# Designing a minibinder against an ABC transporter related protein

A phenylalanine on one of the target's helices lies against several side chains of the starting binder, in a site rich in aromatic residues. The target is an ABC transporter related protein from Caldicellulosiruptor, possibly just one domain of it, and the binder has 67 residues.

Target sequence: MSAVFRGENITYRVNNKTILDSASFEIEKGKAYALVGCNGSGKTTLMKILSGIILDFEGELYFYDKKVDKTSFDELFKNGFYKKVGYMFQETELQLFNLTVFDEIAFGPRQFMNDERKIQERVLEVAKFLNIDNLLESDILTLSGGEKKRVALASILANNPEVLILDEPTNDLDPKSIRFFARILKQLKDVGKTLIVSTHHFDLLFRLADYTILLSPDHRILKIGTTKEILEDKNLLIEAEVIDEEFEV

Starting binder: MSEYIKRILQLLFNYAGSNAVALMRIFLRERGYRVEKARYYKRDNSLVLYMRDKDGNRYSIRLFKRR

In silico complex, binder last:
């Protein structure tokens, strides 16, 4: 089977409020998936379920045919699920906690390696890939928002995950920075990484994503299809409230 | 702080890699604790979380990578 994730009727509720309702999907290995929907449709919740942050959902989730739920929690850790699945948070302050860029990128490798020389080599390799090797000794507090986003991605990449789940990775970036991230994400896909990306930058999704999962305001998956099919269907995007219906000009 | 919470924090430190602290922050916030600061000590491979509960009480926990 080529699917990295398979979800069956995934439902998640908080205080009797439905956040996701009966979501069913497959994520193919080595493909990029766009996750599109209006604010509050459940995009971030679905990404947190896929990354193992939320485990108390109804329905079934499989990672390479192994069940992901509260009863498999210890096994997920021992099988390296959290090393194989990297999550980039929209809020970089949740992720960044070290004083220097070097230490931030090195933190992950230090959890699995003891050889400081190899750790330094890995940190430099990832930093060069993201054009932040000149920042390695910098204080994280001195970085621009764009530089912080690059450091956050570098820290995730440092352990070489197979799956990258990216929550608004280009939010608040200038156009040049958005193009840089698009190029980086394309390169990651081209070497066999599986990507799940949520962004408001549809130009990026057209160039990167093979498929799109479209959520509706009623917290269901409205449609799954090729990114071209979904994002070129204006009526579908209006139904999902991704395009503002009040401005039909 | 319950022994269940401490066990989950230890598992996250041992196995969650680069996302460990972010996952700890989210896990703790859902349970009424706000992580104000985290400090990693390379010398003994330990992590200290400085937290505040909903009533404003402050405390810390130190995790070692030996579990």
């Amino acid at each position: 089977m080529s699917a990295v994730f398979r979800g069956e009727n995934i439902t998640y509720r908080v205080n009797n409020k439905t956040i996701l309702d009966s979501a069913s999907f497959e994520i193919e290995k080595g493909k990029a998936y766009a996750l599109v929907g209006c604010n509050g449709s459940g995009k971030t919740t679905l990404m947190k379920i896929l990354s193992g942050i939320i485990l108390d959902f109804e329905g079934e989730l499989y990672f390479y045919d192994k069940k992901v739920d509260k009863t498999s929690f210890d096994e997920l850790f021992k099988n390296g699920f959290y090393k194989k699945v990297g999550y980039m948070f929209q809020e970089t302050e949740l992720q960044l906690f070290n004083l220097t860029v070097f230490d931030e990128i090195a933190f992950g490798p230090r959890q699995f390696m003891n050889d400081e020389r190899k750790i330094q080599e890995r940190v430099l390799e990832v930093a060069k890939f993201l054009n932040i090797d000149n920042l390695l000794e910098s204080d994280i507090l001195t970085l621009s928002g764009g530089e912080k986003k690059r450091v956050a991605l570098a820290s995730i990449l440092a352990n070489n995950p197979e799956v990258l789940i990216l929550d608004e990775p280009t939010n608040d970036l200038d156009p040049k920075s958005i193009r840089f991230f698009a190029r980086i994400l394309k390169q990651l896909k081209d070497v066999g990484k599986t990507l799940i990306v949520s962004t408001h930058h549809f130009d990026l999704l057209f160039r990167l994503a093979d498929y799109t999962i479209l959520l509706s305001p009623d917290h269901r998956i409205l449609k799954i299809g090729t990114t071209k099919e979904i994002l070129e269907d204006k009526n579908l995007l209006i139904e999902a409230e991704v395009i503002d219906e009040e401005f039909e000009v | 702080m319950s022994e269940y919470i401490k066990r989950i924090l230890q598992l996250l430190f041992n196995y969650a890699g680069s996302n460990a602290v972010a996952l700890m922050r989210i896990f703790l916030r859902e349970r009424g604790y706000r992580v104000e600061k985290a400090r990693y000590y390379k010398r003994d491979n330990s992590l200290v979380l400085y937290m505040r509960d909903k009533d404003g009480n402050r405390y810390s926990i130190r995790l070692f990578k030996r579990r």

That phenylalanine is the target's F107, which meets binder helices 1 and 2 and strand 1. Every structure and outcome here is computed rather than measured. Each candidate mutates the binder and is compared with the baseline, the best design so far.

## G to N at position 17, K to G at position 65

What happens when one loop loses a glycine and another gains one? The candidate underperforms in silico. Binder N17 packs against target N159, which G17 only grazed, but G65 gives up the lysine's packing and hydrogen bonds with target Q111. Binder S18 and R25 also lose hydrogen bonds. Either mutation could be responsible, and neither is kept.

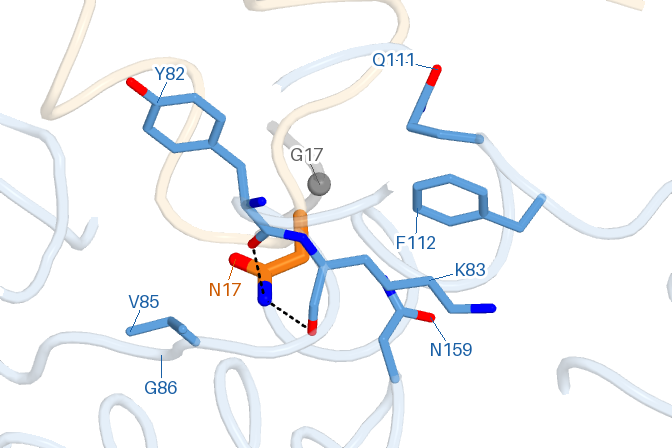
G to N at position 17 near target N159, with the old side chain gray, the new one orange and target residues blue. Only one of the repeated predictions is pictured each time, with dashes for its possible hydrogen bonds; the text counts only contacts that most of the models share.

## L to Y at position 12

How does an aromatic ring fare here in helix 1? The modelled interface improves. Like the leucine, Y12 packs against target F77, and a ring may suit this aromatic neighbor better. Elsewhere, binder F13 gains contact with target Q111, and binder L47 with target F97. Y12 joins the baseline.

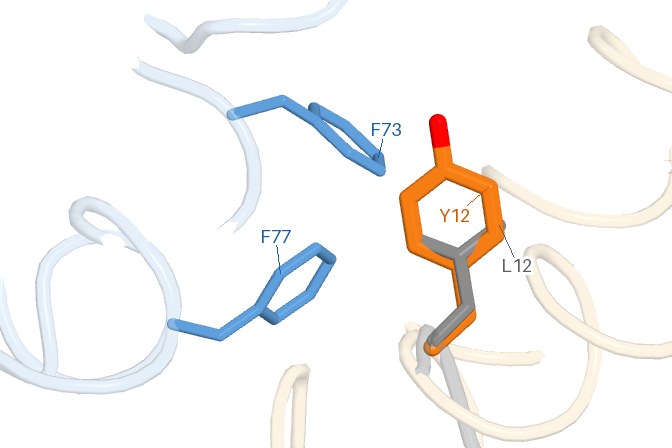
L to Y at position 12, beside target F73 and F77.

## Y to D at position 12, K to M at position 65

What about adding a charge in helix 1 while removing one from a loop? The candidate underperforms badly in silico, with no reliable placement on the target. Previously, Y12 lay against target F77, and K65 hydrogen-bonded to the backbone of target Q111. Aspartate is a plausible misfit beside a nonpolar ring, though the two effects cannot be separated. The baseline stays.

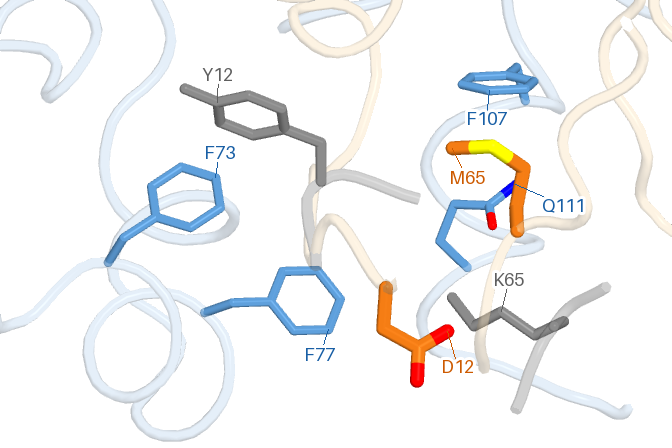
Y to D at position 12 and K to M at position 65, with target F73, F77, F107 and Q111.

## K to P at position 42

Does a proline change matters in this loop? The modelled interface holds about level, and K42 stays. The lysine forms a salt bridge with target E116 but also sits near the like charge of target R110. Proline keeps only the packing against R110, so losing an attraction and a repulsion may roughly cancel.

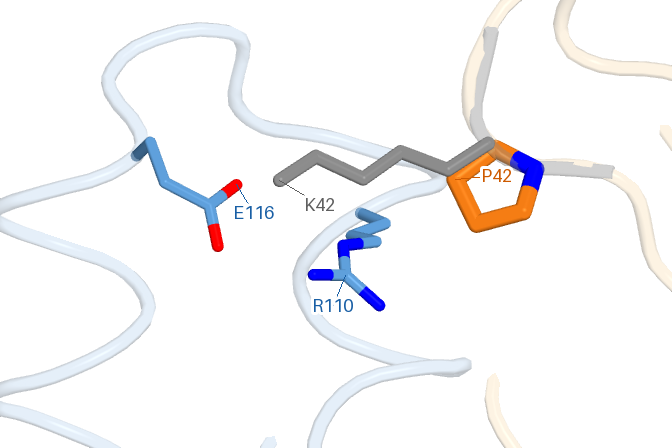
K to P at position 42, with target R110 and E116.

## Y to E at position 4, E to K at position 30

What comes of changing the charge on both helices? This candidate outperforms the baseline in silico, and both mutations are carried forward. Position 4 has no lasting target contact before or after. K30 just brushes target I53, where the glutamate made no steady contact, and binder R25 loses its hydrogen bond to the backbone of target E93. These contacts do not explain the gain, and neither mutation can be credited alone.

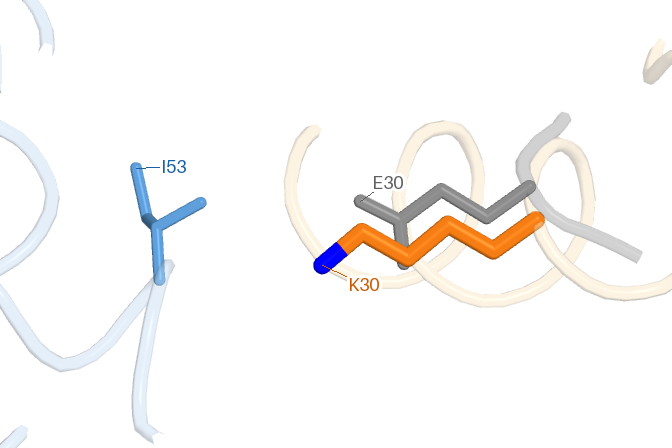
E to K at position 30, near target I53.

## N to D at position 14

How does an acid compare with an amide in helix 1? The modelled interface is essentially unchanged. N14 grazes target Q111 and F112, while D14 grazes only F112. Such light contact probably leaves little to gain or lose, and the mutation is dropped.

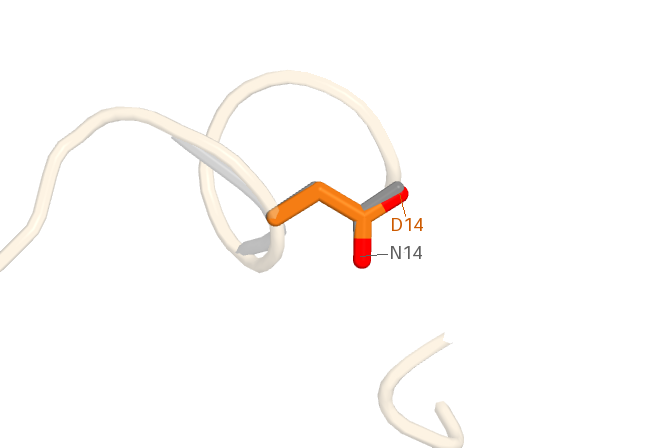
N to D at position 14, with no target residue near enough to draw.

## Q to N at position 10, N to D at position 14

And if that aspartate comes with a shorter amide one turn away? Again the candidate ties in silico, leaving the baseline in place. Neither Q10 nor N10 makes steady contact with the target, and D14 once more only skims target F112.

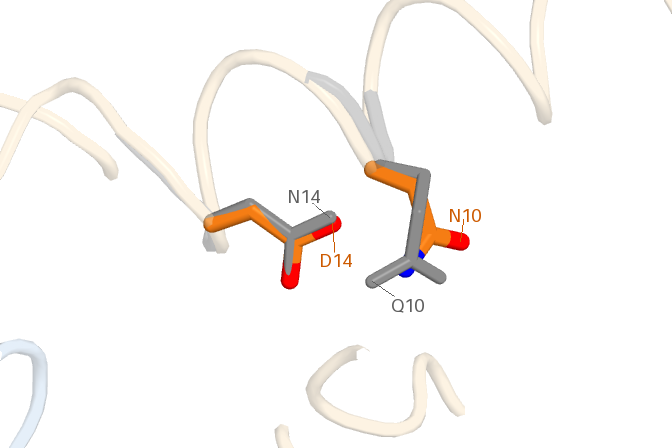
Q to N at position 10 and N to D at position 14, with no target residue near enough to draw.

## Y to I at position 15, K to E at position 42

What follows from a branched side chain in helix 1 and a reversed loop charge? The modelled interface deteriorates sharply, and both are discarded. Y15 packed against target F77, whereas I15 touches F73, F77 and Y82. Yet binder R7 loses its salt bridge to target D74, I8 leaves F73, and L11 moves from F77 to F73, suggesting a shifted helix. E42 still packs against target R110 but loses the bridge to E116. Proline lost that bridge without harm, so suspicion falls on I15 or the new negative charge.

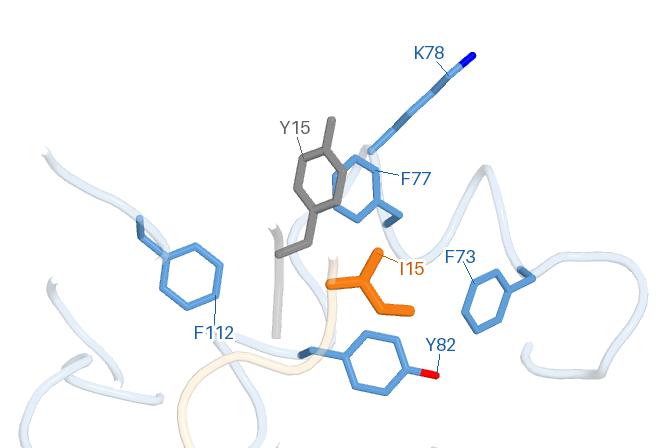
Y to I at position 15, among target F73, F77 and Y82.

## A to L at position 20

What does a larger nonpolar residue do here in helix 2? It underperforms by a wide margin in silico, so A20 stays. Both residues pack against target F107. With leucine, however, binder F13 loses that ring, and binder S18 loses its hydrogen bond to the backbone of target S155. The likely cause is crowding in a space that fits a methyl group.

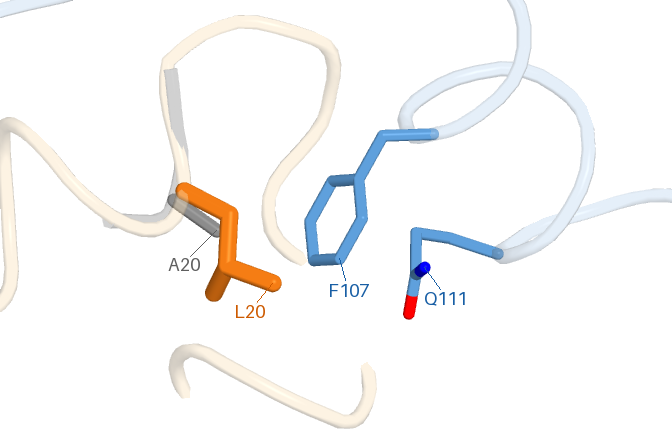
A to L at position 20, with target F107 and Q111.

## R to M at position 25

How does an uncharged chain compare with arginine in helix 2? The modelled interface deteriorates, and R25 is retained. In this baseline the arginine packs against target L94, which methionine scarcely reaches. Arginine's length may matter, as may a polar tip suited to the nearby backbone and the acidic target E93.

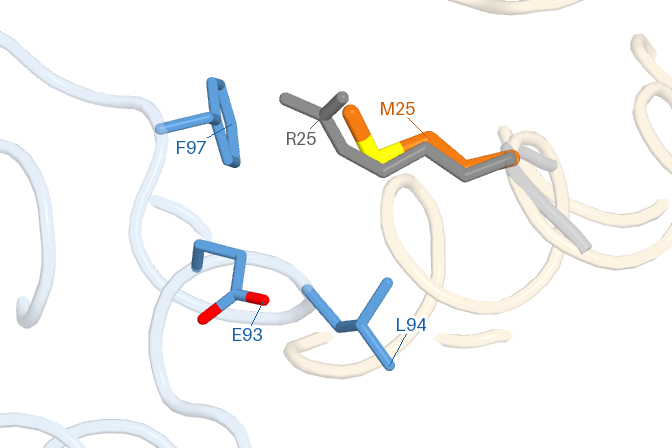
R to M at position 25, with target E93, L94 and F97.

## A to L at position 16

What does leucine do at the end of helix 1? The modelled interface deteriorates heavily. A16 only skims target Y82, while L16 packs against both F77 and Y82. Meanwhile binder L23 loses Y82, and binder I26 loses target I53. The added bulk seems to displace helix 2, so the alanine remains.

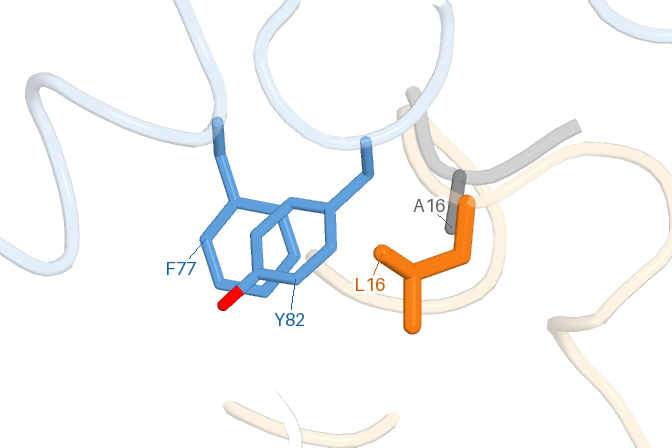
A to L at position 16, with target F77 and Y82.

## I to F at position 8, N to K at position 19

How do larger residues in both helices fare? In silico, the pair underperforms severely and is set aside. F8 packs against target F73, as I8 did. K19 trades the asparagine's hydrogen bond to the backbone of target Y87 for bonds to the backbones of S51 and V85, and packs against Y82 and Y87. The lost bond or the buried charge could be costly, but F8 may share the blame.

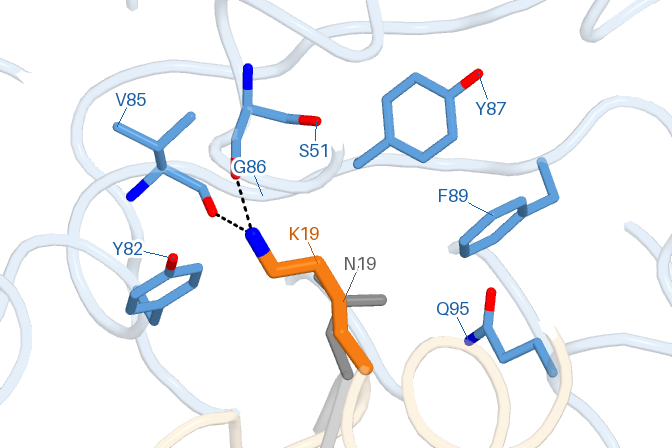
N to K at position 19, with target S51, Y82, V85 and Y87.

## V to T at position 48

Does a hydroxyl in strand 2 matter? The modelled interface neither improves nor deteriorates appreciably. The two residues are similar in shape, and neither makes steady contact with the target. V48 stays.

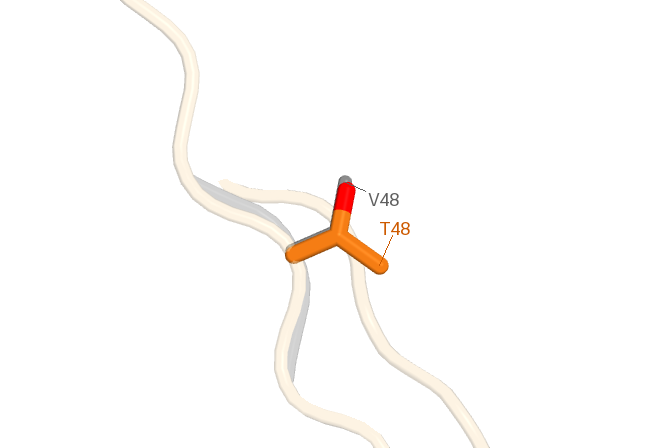
V to T at position 48, with no target residue near enough to draw.

## Y to D at position 41

What if an acid replaces a ring in strand 1? The candidate performs on a par with the baseline in silico and is not adopted. Neither residue has a lasting target contact, which probably explains why so large a chemical change passes unnoticed.

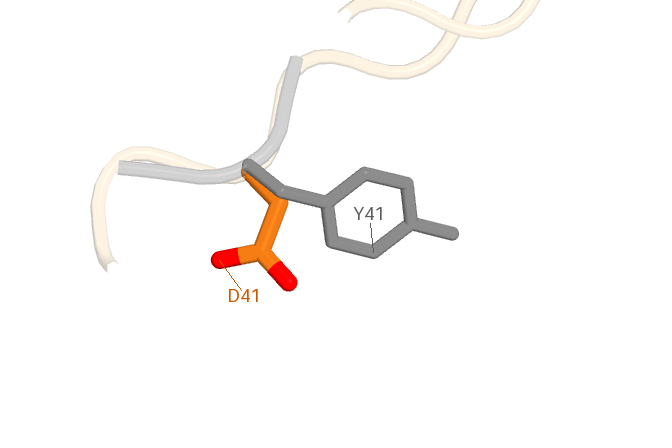
Y to D at position 41, with no target residue near enough to draw.

## A to E at position 16, N to R at position 19

What do opposite charges do where the helices meet? The modelled interface deteriorates drastically, and no dependable pose emerges. Both mutations put long, charged chains where compact ones sat: A16 beside target Y82, and N19 bonded to the backbone of target Y87. Crowding would fit the earlier results at both positions, though neither mutation is isolated here. The baseline stands.

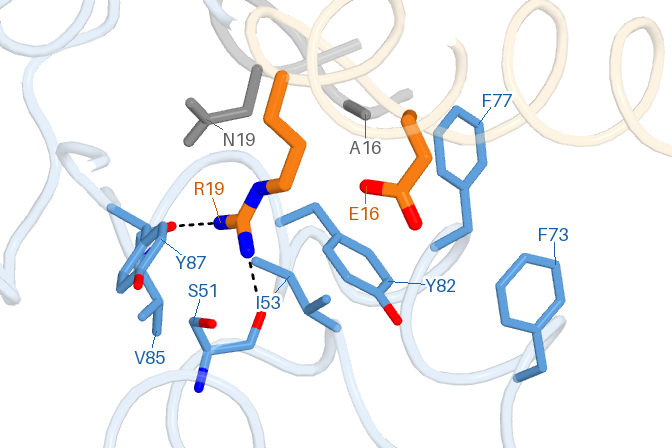
A to E at position 16 and N to R at position 19, with target F77, Y82 and Y87.

## The resulting design

The best design carries Y to E at position 4, L to Y at position 12 and E to K at position 30. It far outperforms the starting binder in silico, with a confidently predicted interface.

Final binder: MSEEIKRILQLYFNYAGSNAVALMRIFLRKRGYRVEKARYYKRDNSLVLYMRDKDGNRYSIRLFKRR

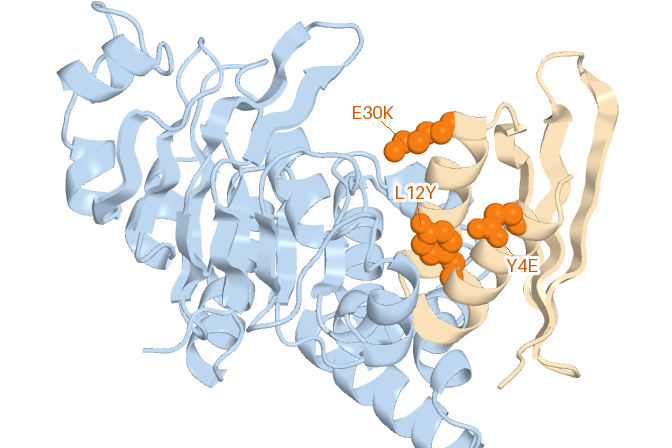
The final complex, with the target pale blue, the binder pale orange and the side chains that differ from the start as orange spheres.

## What this target wants

The predictions favor nonpolar cover for the target's aromatic residues. Binder I8, L11, Y12 and Y15 cover target F73 and F77, with tyrosine preferred to leucine at position 12. Binder F13, A20, V21 and Y40 surround target F107, while V21, A38 and L47 meet target F97. Binder A22, L23 and I26 lie across target F89, Y82 and I53.

The favored model also keeps polar links from binder R7 to target D74, S18 to S155 and N159, N19 to Y87, and K65 to Q111, though none is tested alone. Arginine is preferred to methionine at position 25. Positions 10, 14, 41, 42 and 48 appear more tolerant.

Above all, the predictions favor keeping positions 16 and 20 small. They also caution, less conclusively, against long charged chains at 19, an acid at 12 and isoleucine at 15. Extra contacts at one residue are a poor guide when its neighbors lose theirs.